The target was a bacterial HTH arsR-type domain-containing protein.

Target sequence: MVKKQSDVCELFCYNKSKVTTLKKSMLSGKKVIGLTDIFRVLADNTRIKILFALSQGELCVCDLSHVLGLSLSAVSHQLRMLRNLRLVKYRSEGRMAFYSLDNVHIMKLVKEGIRHISK

Starting minibinder sequence: SARAELLELIGVLWELYDNLRFGGPREKVEELLAELRRMAERAARRDAEAGRHYEALVRIYQDLLDNPGISEAEFDRRADEAERHLAEIDRLA

The two are predicted to dock like this:
């Protein structure tokens, strides 16, 4: 019984072993979507500025309002967009919330981007 | 002051959002809603328009607490609605 073949390329595979391995090890659809969502959220000048500012240390919404020249409510909205993808976290101190990057991986992502454009 | 109260409101709303969105304790959410209701009562005594926006915030987050099975997309649509009321409170302050 002959197995149906792929129809995407009419030429033989130059590196059939690697092609076969990559087909088996490709990112799941869920991971592709998740990664795409992160980059879509990062494709915004204001959110990039927030992530850079938070890479320097934690800040409250008032600090970010001054840094960005935006209203408190506008900054709060931007922080929610970042929180939905777990790019930022917060801690409470009394009635104040202080925001930071969610983890070291987000920090590295920001720094690598800066390194890339600075060369 | 009005600005200090706005900062407190943003903190309360952020905690409500985070605990409801990401599975915080129900008791914490109820405590935060009670605080938001007290803020709404104070706001209504000072300015009926501001009070109506605070009341809308209470309604939105109470509804979210009462309906934990809604989709993340619908949850975030309600949060967008709440942020429009916050923007009006910010403008009035």

Every structure and outcome described here came from computation, and none was measured in an experiment.

The binder bearing D90K was predicted to stick to the target far worse than the starting design. Asp90, on the binder's helix 4, had hydrogen-bonded to the target's Ser73, including its backbone. With lysine, no reliable bound pose emerged. A long, positive side chain probably could not replace a carboxylate that accepted hydrogen bonds.

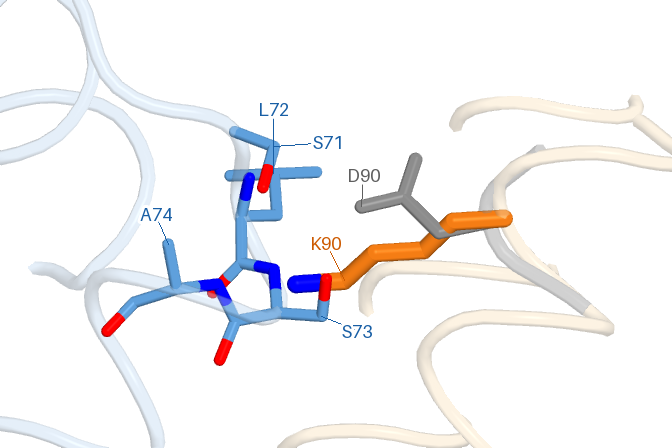
D90K laid onto the earlier pose near target Leu72 and Ser73, with the old side chain gray, the new one orange and target residues blue. Throughout, dashed lines are the polar contacts of just the one model drawn; the discussion ignores those that don't recur across predictions.

Where V12Q was made, the binder's predicted affinity slipped. Val12, on helix 1, had no steady contact with the target, yet the glutamine variant could not be placed with confidence. The contacts did not explain this loss.

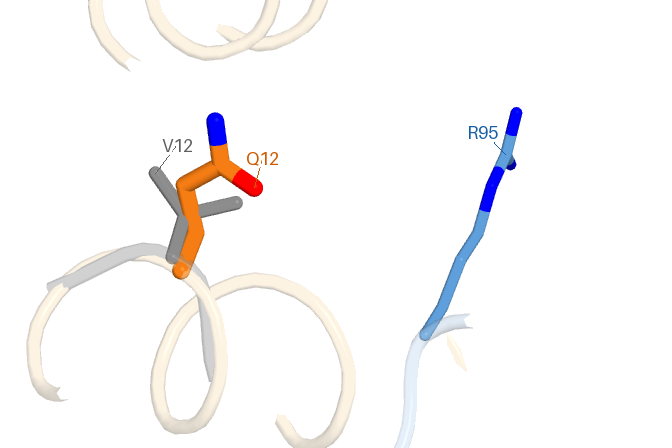
V12Q with target Arg95.

As for R21H, the binder ended up binding worse in the prediction. Arg21, on helix 1, had only grazed the target's Asn84, and histidine left the pose uncertain. Arginine's reach or charge may have mattered more than that faint contact suggested.

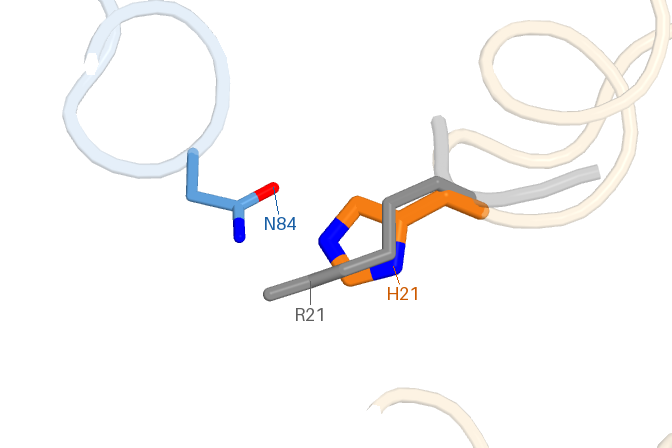
R21H with target Asn84.

The computed outcome of D90A was a large loss of binding. Alanine could not make the hydrogen bonds of binder Asp90 to target Ser73, and no dependable pose was found. Since a small neutral residue fared badly just as lysine had, the missing carboxylate was the likely common cause.

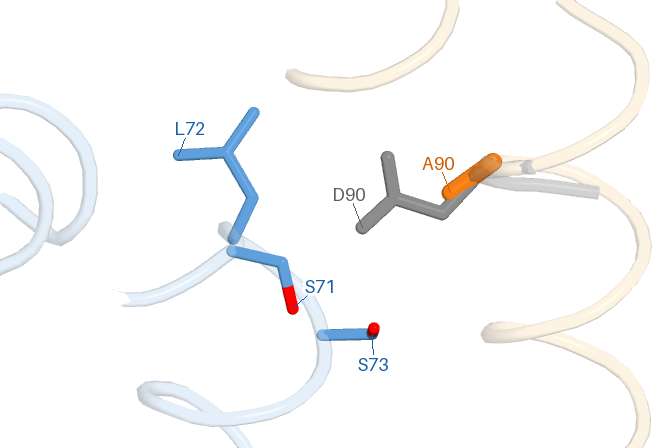
D90A laid onto the earlier pose near target Ser71, Leu72 and Ser73.

The binder carrying E8Q was expected to hold the target less well than the current lead, still the starting design. Glutamine on helix 1 rested against the target's Arg95 just as Glu8 had. It kept the shape but gave up the negative charge, perhaps weakening an attraction to the arginine.

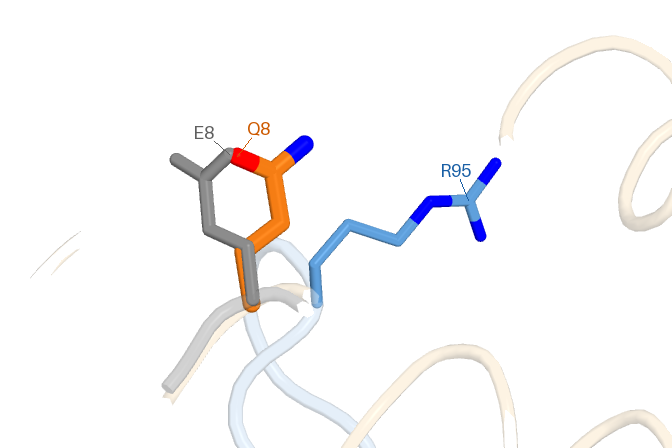
E8Q with target Arg95.

With E15L/N19H, modelled affinity fell. On helix 1, Glu15 had lain against the target's Tyr90 and hydrogen-bonded to its Ser92, while Asn19 had only brushed Tyr90. The variant had no convincing pose. Leucine's side chain cannot hydrogen-bond, but either change could have been responsible.

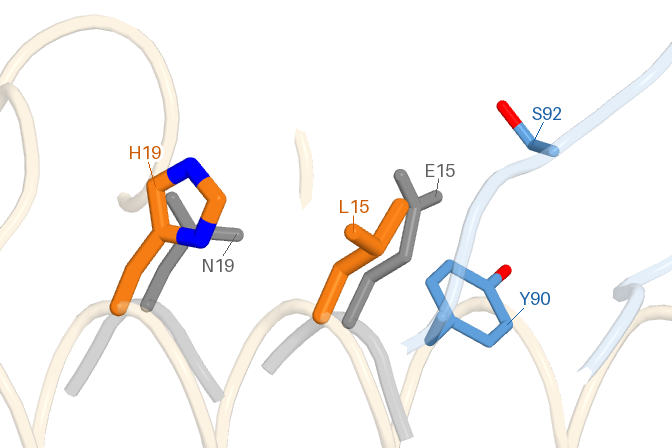
E15L/N19H with target Tyr90 and Ser92.

I10Y left the binder with weaker predicted binding. Ile10, on helix 1, had nestled against the target's Val61 and Leu72. Tyrosine kept those contacts, reached target Ser73 and Ser76, and hydrogen-bonded to the Ser73 backbone.

Elsewhere, however, binder Asp90 lost its bond to that backbone, and binder Leu86 and Glu83 stopped packing on target Ser73 and Arg80, respectively. Binder Arg38 also came near the similarly charged target Arg95. The bulky ring seemed to have won its own contacts at the expense of helix 4.

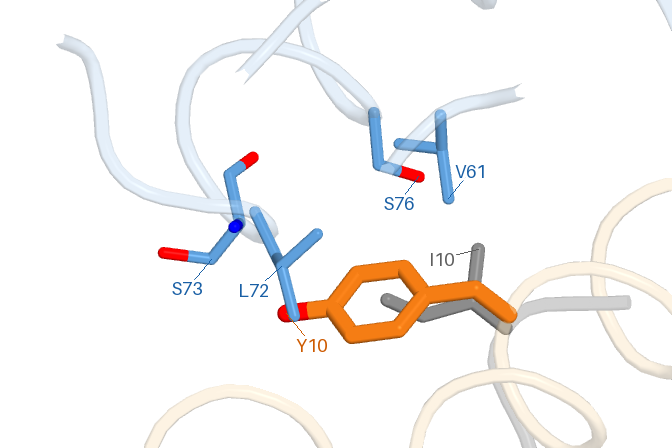
I10Y with target Val61, Leu72, Ser73 and Ser76.

The predicted outcome of E83D was a large gain in binding, and this variant became the current lead. Aspartate, on helix 4, kept glutamate's hydrogen bond and packing with the target's His77 and its salt bridge to Arg80, but no longer packed against that arginine. Binder Ile10 gained contact with target Ser76, while binder Glu8 lost its packing on target Arg95. Holding the same charge on a shorter side chain may have let the surfaces fit more closely.

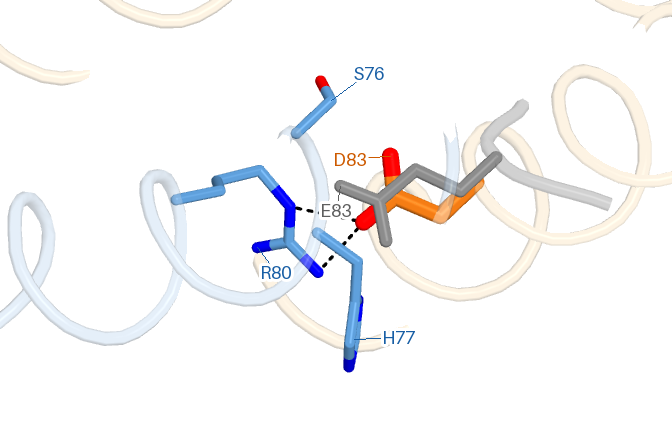
E83D with target Ser76, His77 and Arg80.

The binder bearing E8Y/W14F was predicted to stick better than the current lead, and took its place with E83D retained. On helix 1, Tyr8 lay against the target's Arg95, with which Glu8 had formed a salt bridge in the previous lead. Phe14 kept tryptophan's contacts with target Leu79, Arg83, Tyr90 and Tyr99, losing only Arg80. Binder Glu5 now paired with Arg95, and binder Ile10 and Phe22 gained packing on target Val61 and Asn84, respectively.

An aromatic face can stack on arginine, which, along with the replacement salt bridge, might explain why losing Glu8 was tolerated here but not in E8Q. Neither change was tested alone, so neither could take the credit.

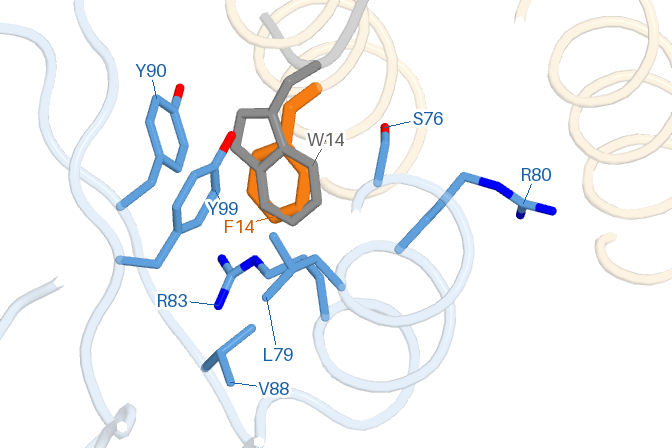
W14F with target Leu79, Arg80, Arg83, Tyr90 and Tyr99.

Where D76Q was added, predicted affinity climbed, and the change was carried into the current lead. Asp76, on helix 4, had formed a salt bridge with the target's Arg80 in the starting design, but by now only skimmed Arg80 and Asn84. Glutamine hydrogen-bonded to both. Its extra length, and an amide able to both donate and accept, probably suited this polar pair.

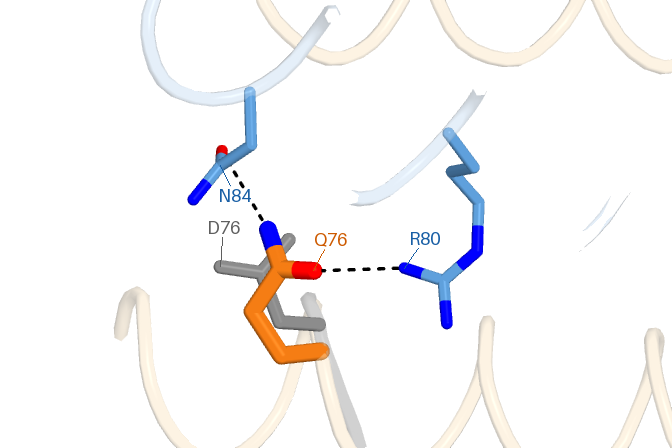
D76Q with target Arg80 and Asn84.

As for I10R/E72Q, the binder ended up with far worse computed binding. Ile10 had sat against the target's Val61, Leu72 and Ser76, whereas Glu72, on the binder's helix 4, had scarcely reached target Asn84. No trustworthy pose remained. Forcing a long, charged residue onto a largely hydrophobic patch was the likelier cause, and I10Y had also fared poorly, but E72Q could not be ruled out.

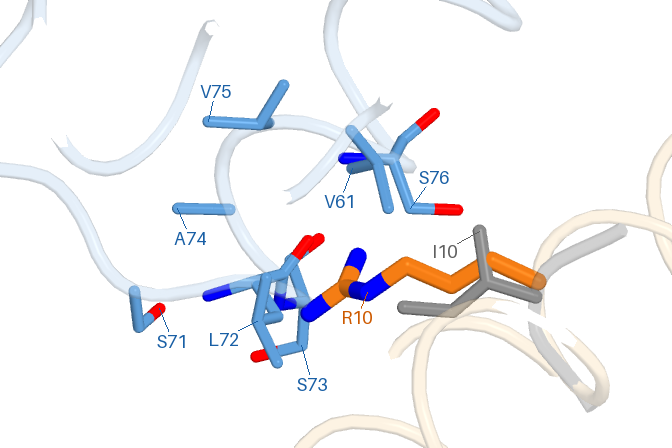
I10R laid onto the earlier pose near target Val61, Leu72 and Ser76.

The modelled outcome of L86S was a steep loss of binding. Leu86, on helix 4, had pressed against the target's Ser73, which the smaller serine hardly reached. Leucine's nonpolar bulk probably filled space there and may have sheltered the nearby hydrogen bonds of binder Asp90.

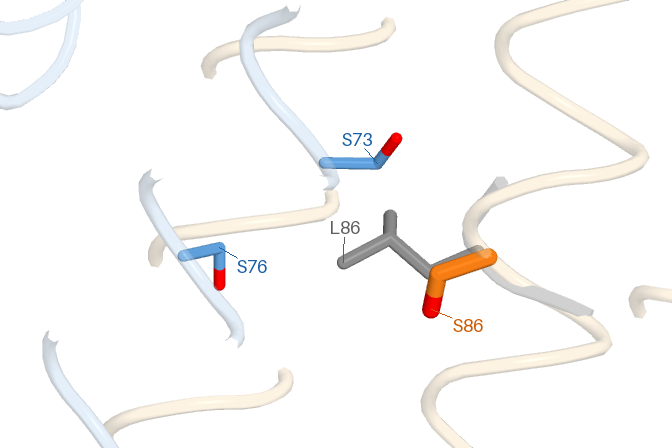
L86S with target Ser73 and Ser76.

The binder carrying D83N was expected to hold the target far less well than the current lead. Binder Asp83 had engaged the target's His77 and formed a salt bridge with its Arg80, and with asparagine the pose became unreliable. The two side chains are nearly the same size, so charge appeared essential. Together with E83D, this suggested that the position needed to be both short and acidic.

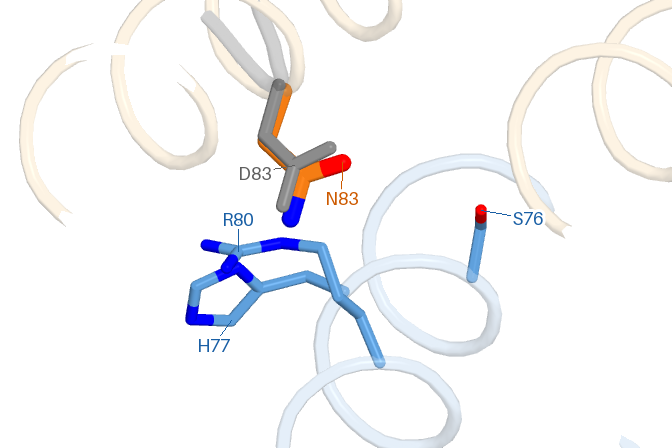
D83N laid onto the earlier pose near target Ser76, His77 and Arg80.

With A87M, predicted affinity was essentially preserved, and the current lead stayed unchanged. Ala87, on helix 4, had been at the edge of contact with the target's Ser73, and methionine settled against it. The added contact brought no evident benefit, perhaps because a flexible side chain gains little from touching a small polar residue.

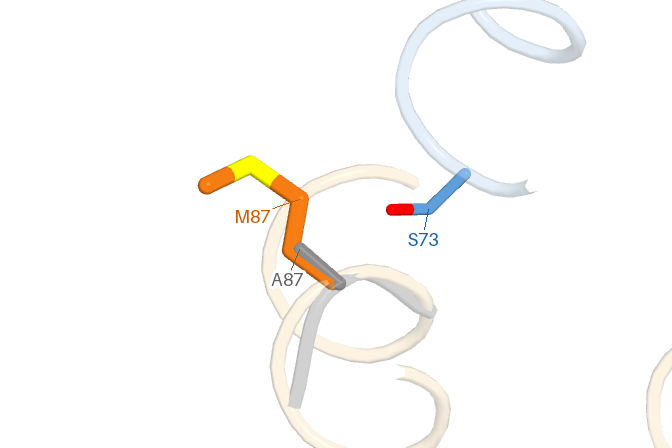
A87M with target Ser73.

R21Q left the binder with poorer modelled binding. In the current lead, binder Arg21 hydrogen-bonded to the target's Asn84, and glutamine did so too, so the contacts did not account for the decline. As with R21H, arginine's length or positive charge may have been missed.

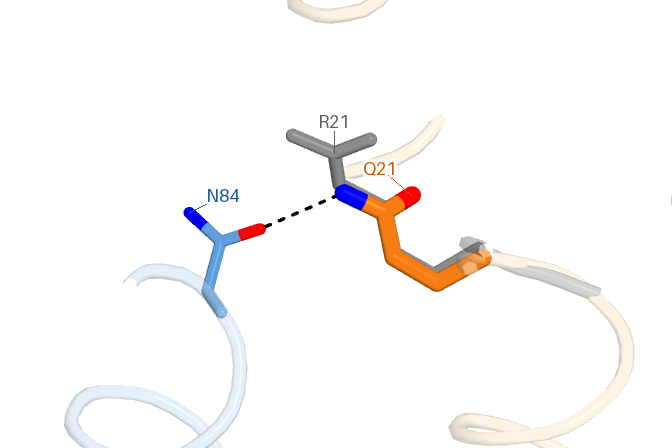
R21Q with target Asn84.

The computed outcome of A79H was a loss of binding. Like Ala79 on helix 4, histidine lay against the target's Arg80, and binder Tyr17 gained packing on target Asn84. No lost contact explained the result, though the ring may have crowded an arginine already engaged by several binder residues.

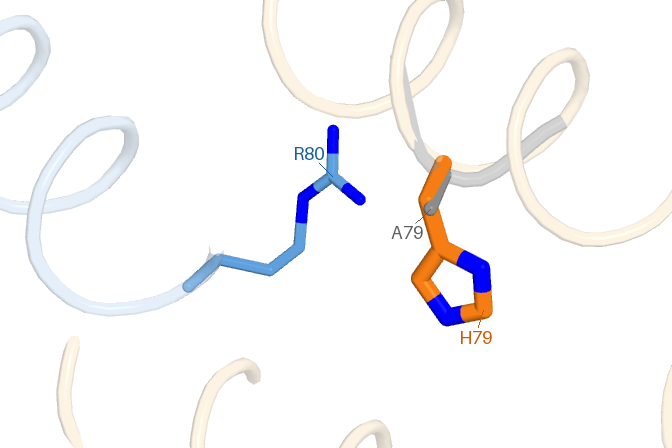
A79H with target Arg80.

The binder bearing F22I/A79G was predicted to stick worse than the current lead. Phe22, on helix 1, had covered the target's Arg83, Asn84 and Arg86, whereas isoleucine made no steady contact. Binder Gly79 retained little of alanine's contact with target Arg80, and binder Gln76 lost its hydrogen bonds to Arg80 and Asn84.

New hydrogen bonds from binder Tyr17 to Arg80 and from binder Arg21 to the Asn84 backbone evidently did not compensate. Both the loss of a ring beside arginines and glycine's tendency to loosen helices could have contributed.

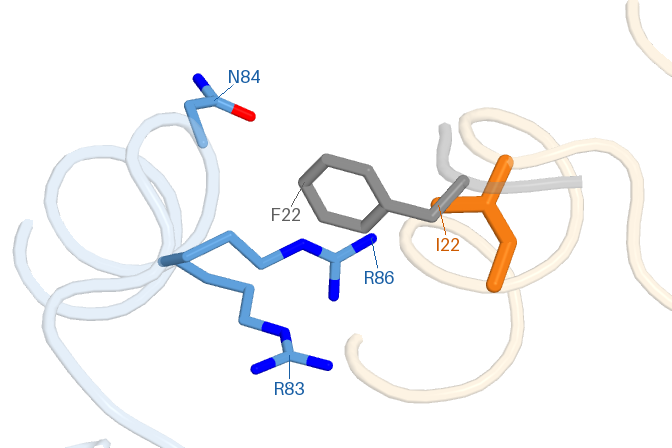
F22I with target Arg83, Asn84 and Arg86.

Where L6S was made, predicted affinity slipped. Leu6, on helix 1, had leaned on the target's Leu72, and serine made only a glancing contact. A small polar side chain presumably left this hydrophobic residue less well covered.

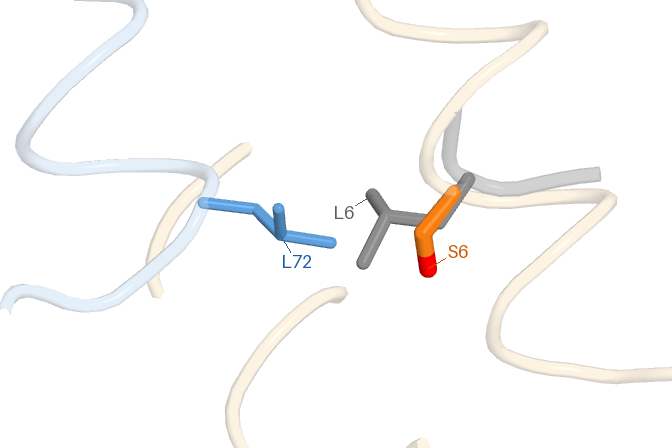
L6S with target Leu72.

The best design overall carried E8Y/W14F/D76Q/E83D. It was predicted to bind far better than the starting design, with a confidently modelled interface.

Final sequence: SARAELLYLIGVLFELYDNLRFGGPREKVEELLAELRRMAERAARRDAEAGRHYEALVRIYQDLLDNPGISEAEFQRRADEADRHLAEIDRLA

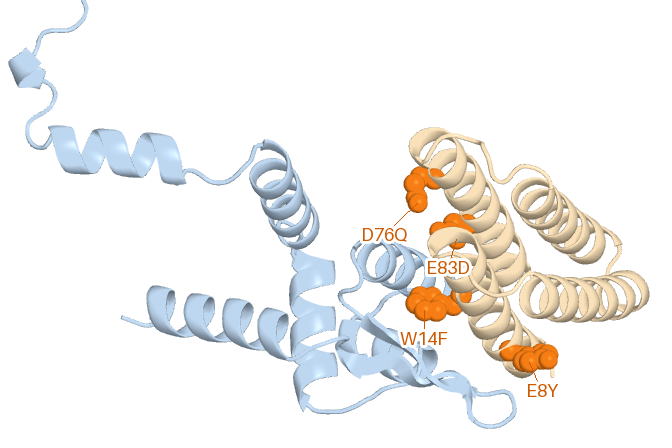
The final complex, with the target pale blue, the binder pale orange and the side chains that differ from the start shown as orange spheres.

On the binder's helix 4, the predictions favored precise polar pairing. Asp90 served the target's Ser73 and the adjoining backbone, with bulky, nonpolar Leu86 alongside. The target's His77 and Arg80 called for a short acid at binder position 83, and Gln76 spanned target Arg80 and Asn84. Binder Asp80 added a salt bridge to Arg80 but was never varied. Alanine was the best residue tried at position 79, and extra bulk at 87 brought nothing.

On helix 1, the predictions favored aliphatic side chains such as Leu6 and Ile10 at the target's Val61 and Leu72 patch, and arginine at position 21 beside target Asn84. The best design also placed Phe14 against target Leu79, Arg83, Tyr90 and Tyr99, Phe22 against target Arg83 and Arg86, and Tyr8 with Glu5 at target Arg95. Support for these placements was less direct, coming from paired changes or contacts alone.

The predictions weighed most heavily against removing the acid at binder position 83 or 90 and against putting serine in place of Leu86. They also argued against larger residues at positions 10 and 79, where keeping or even adding contacts did not make a better design.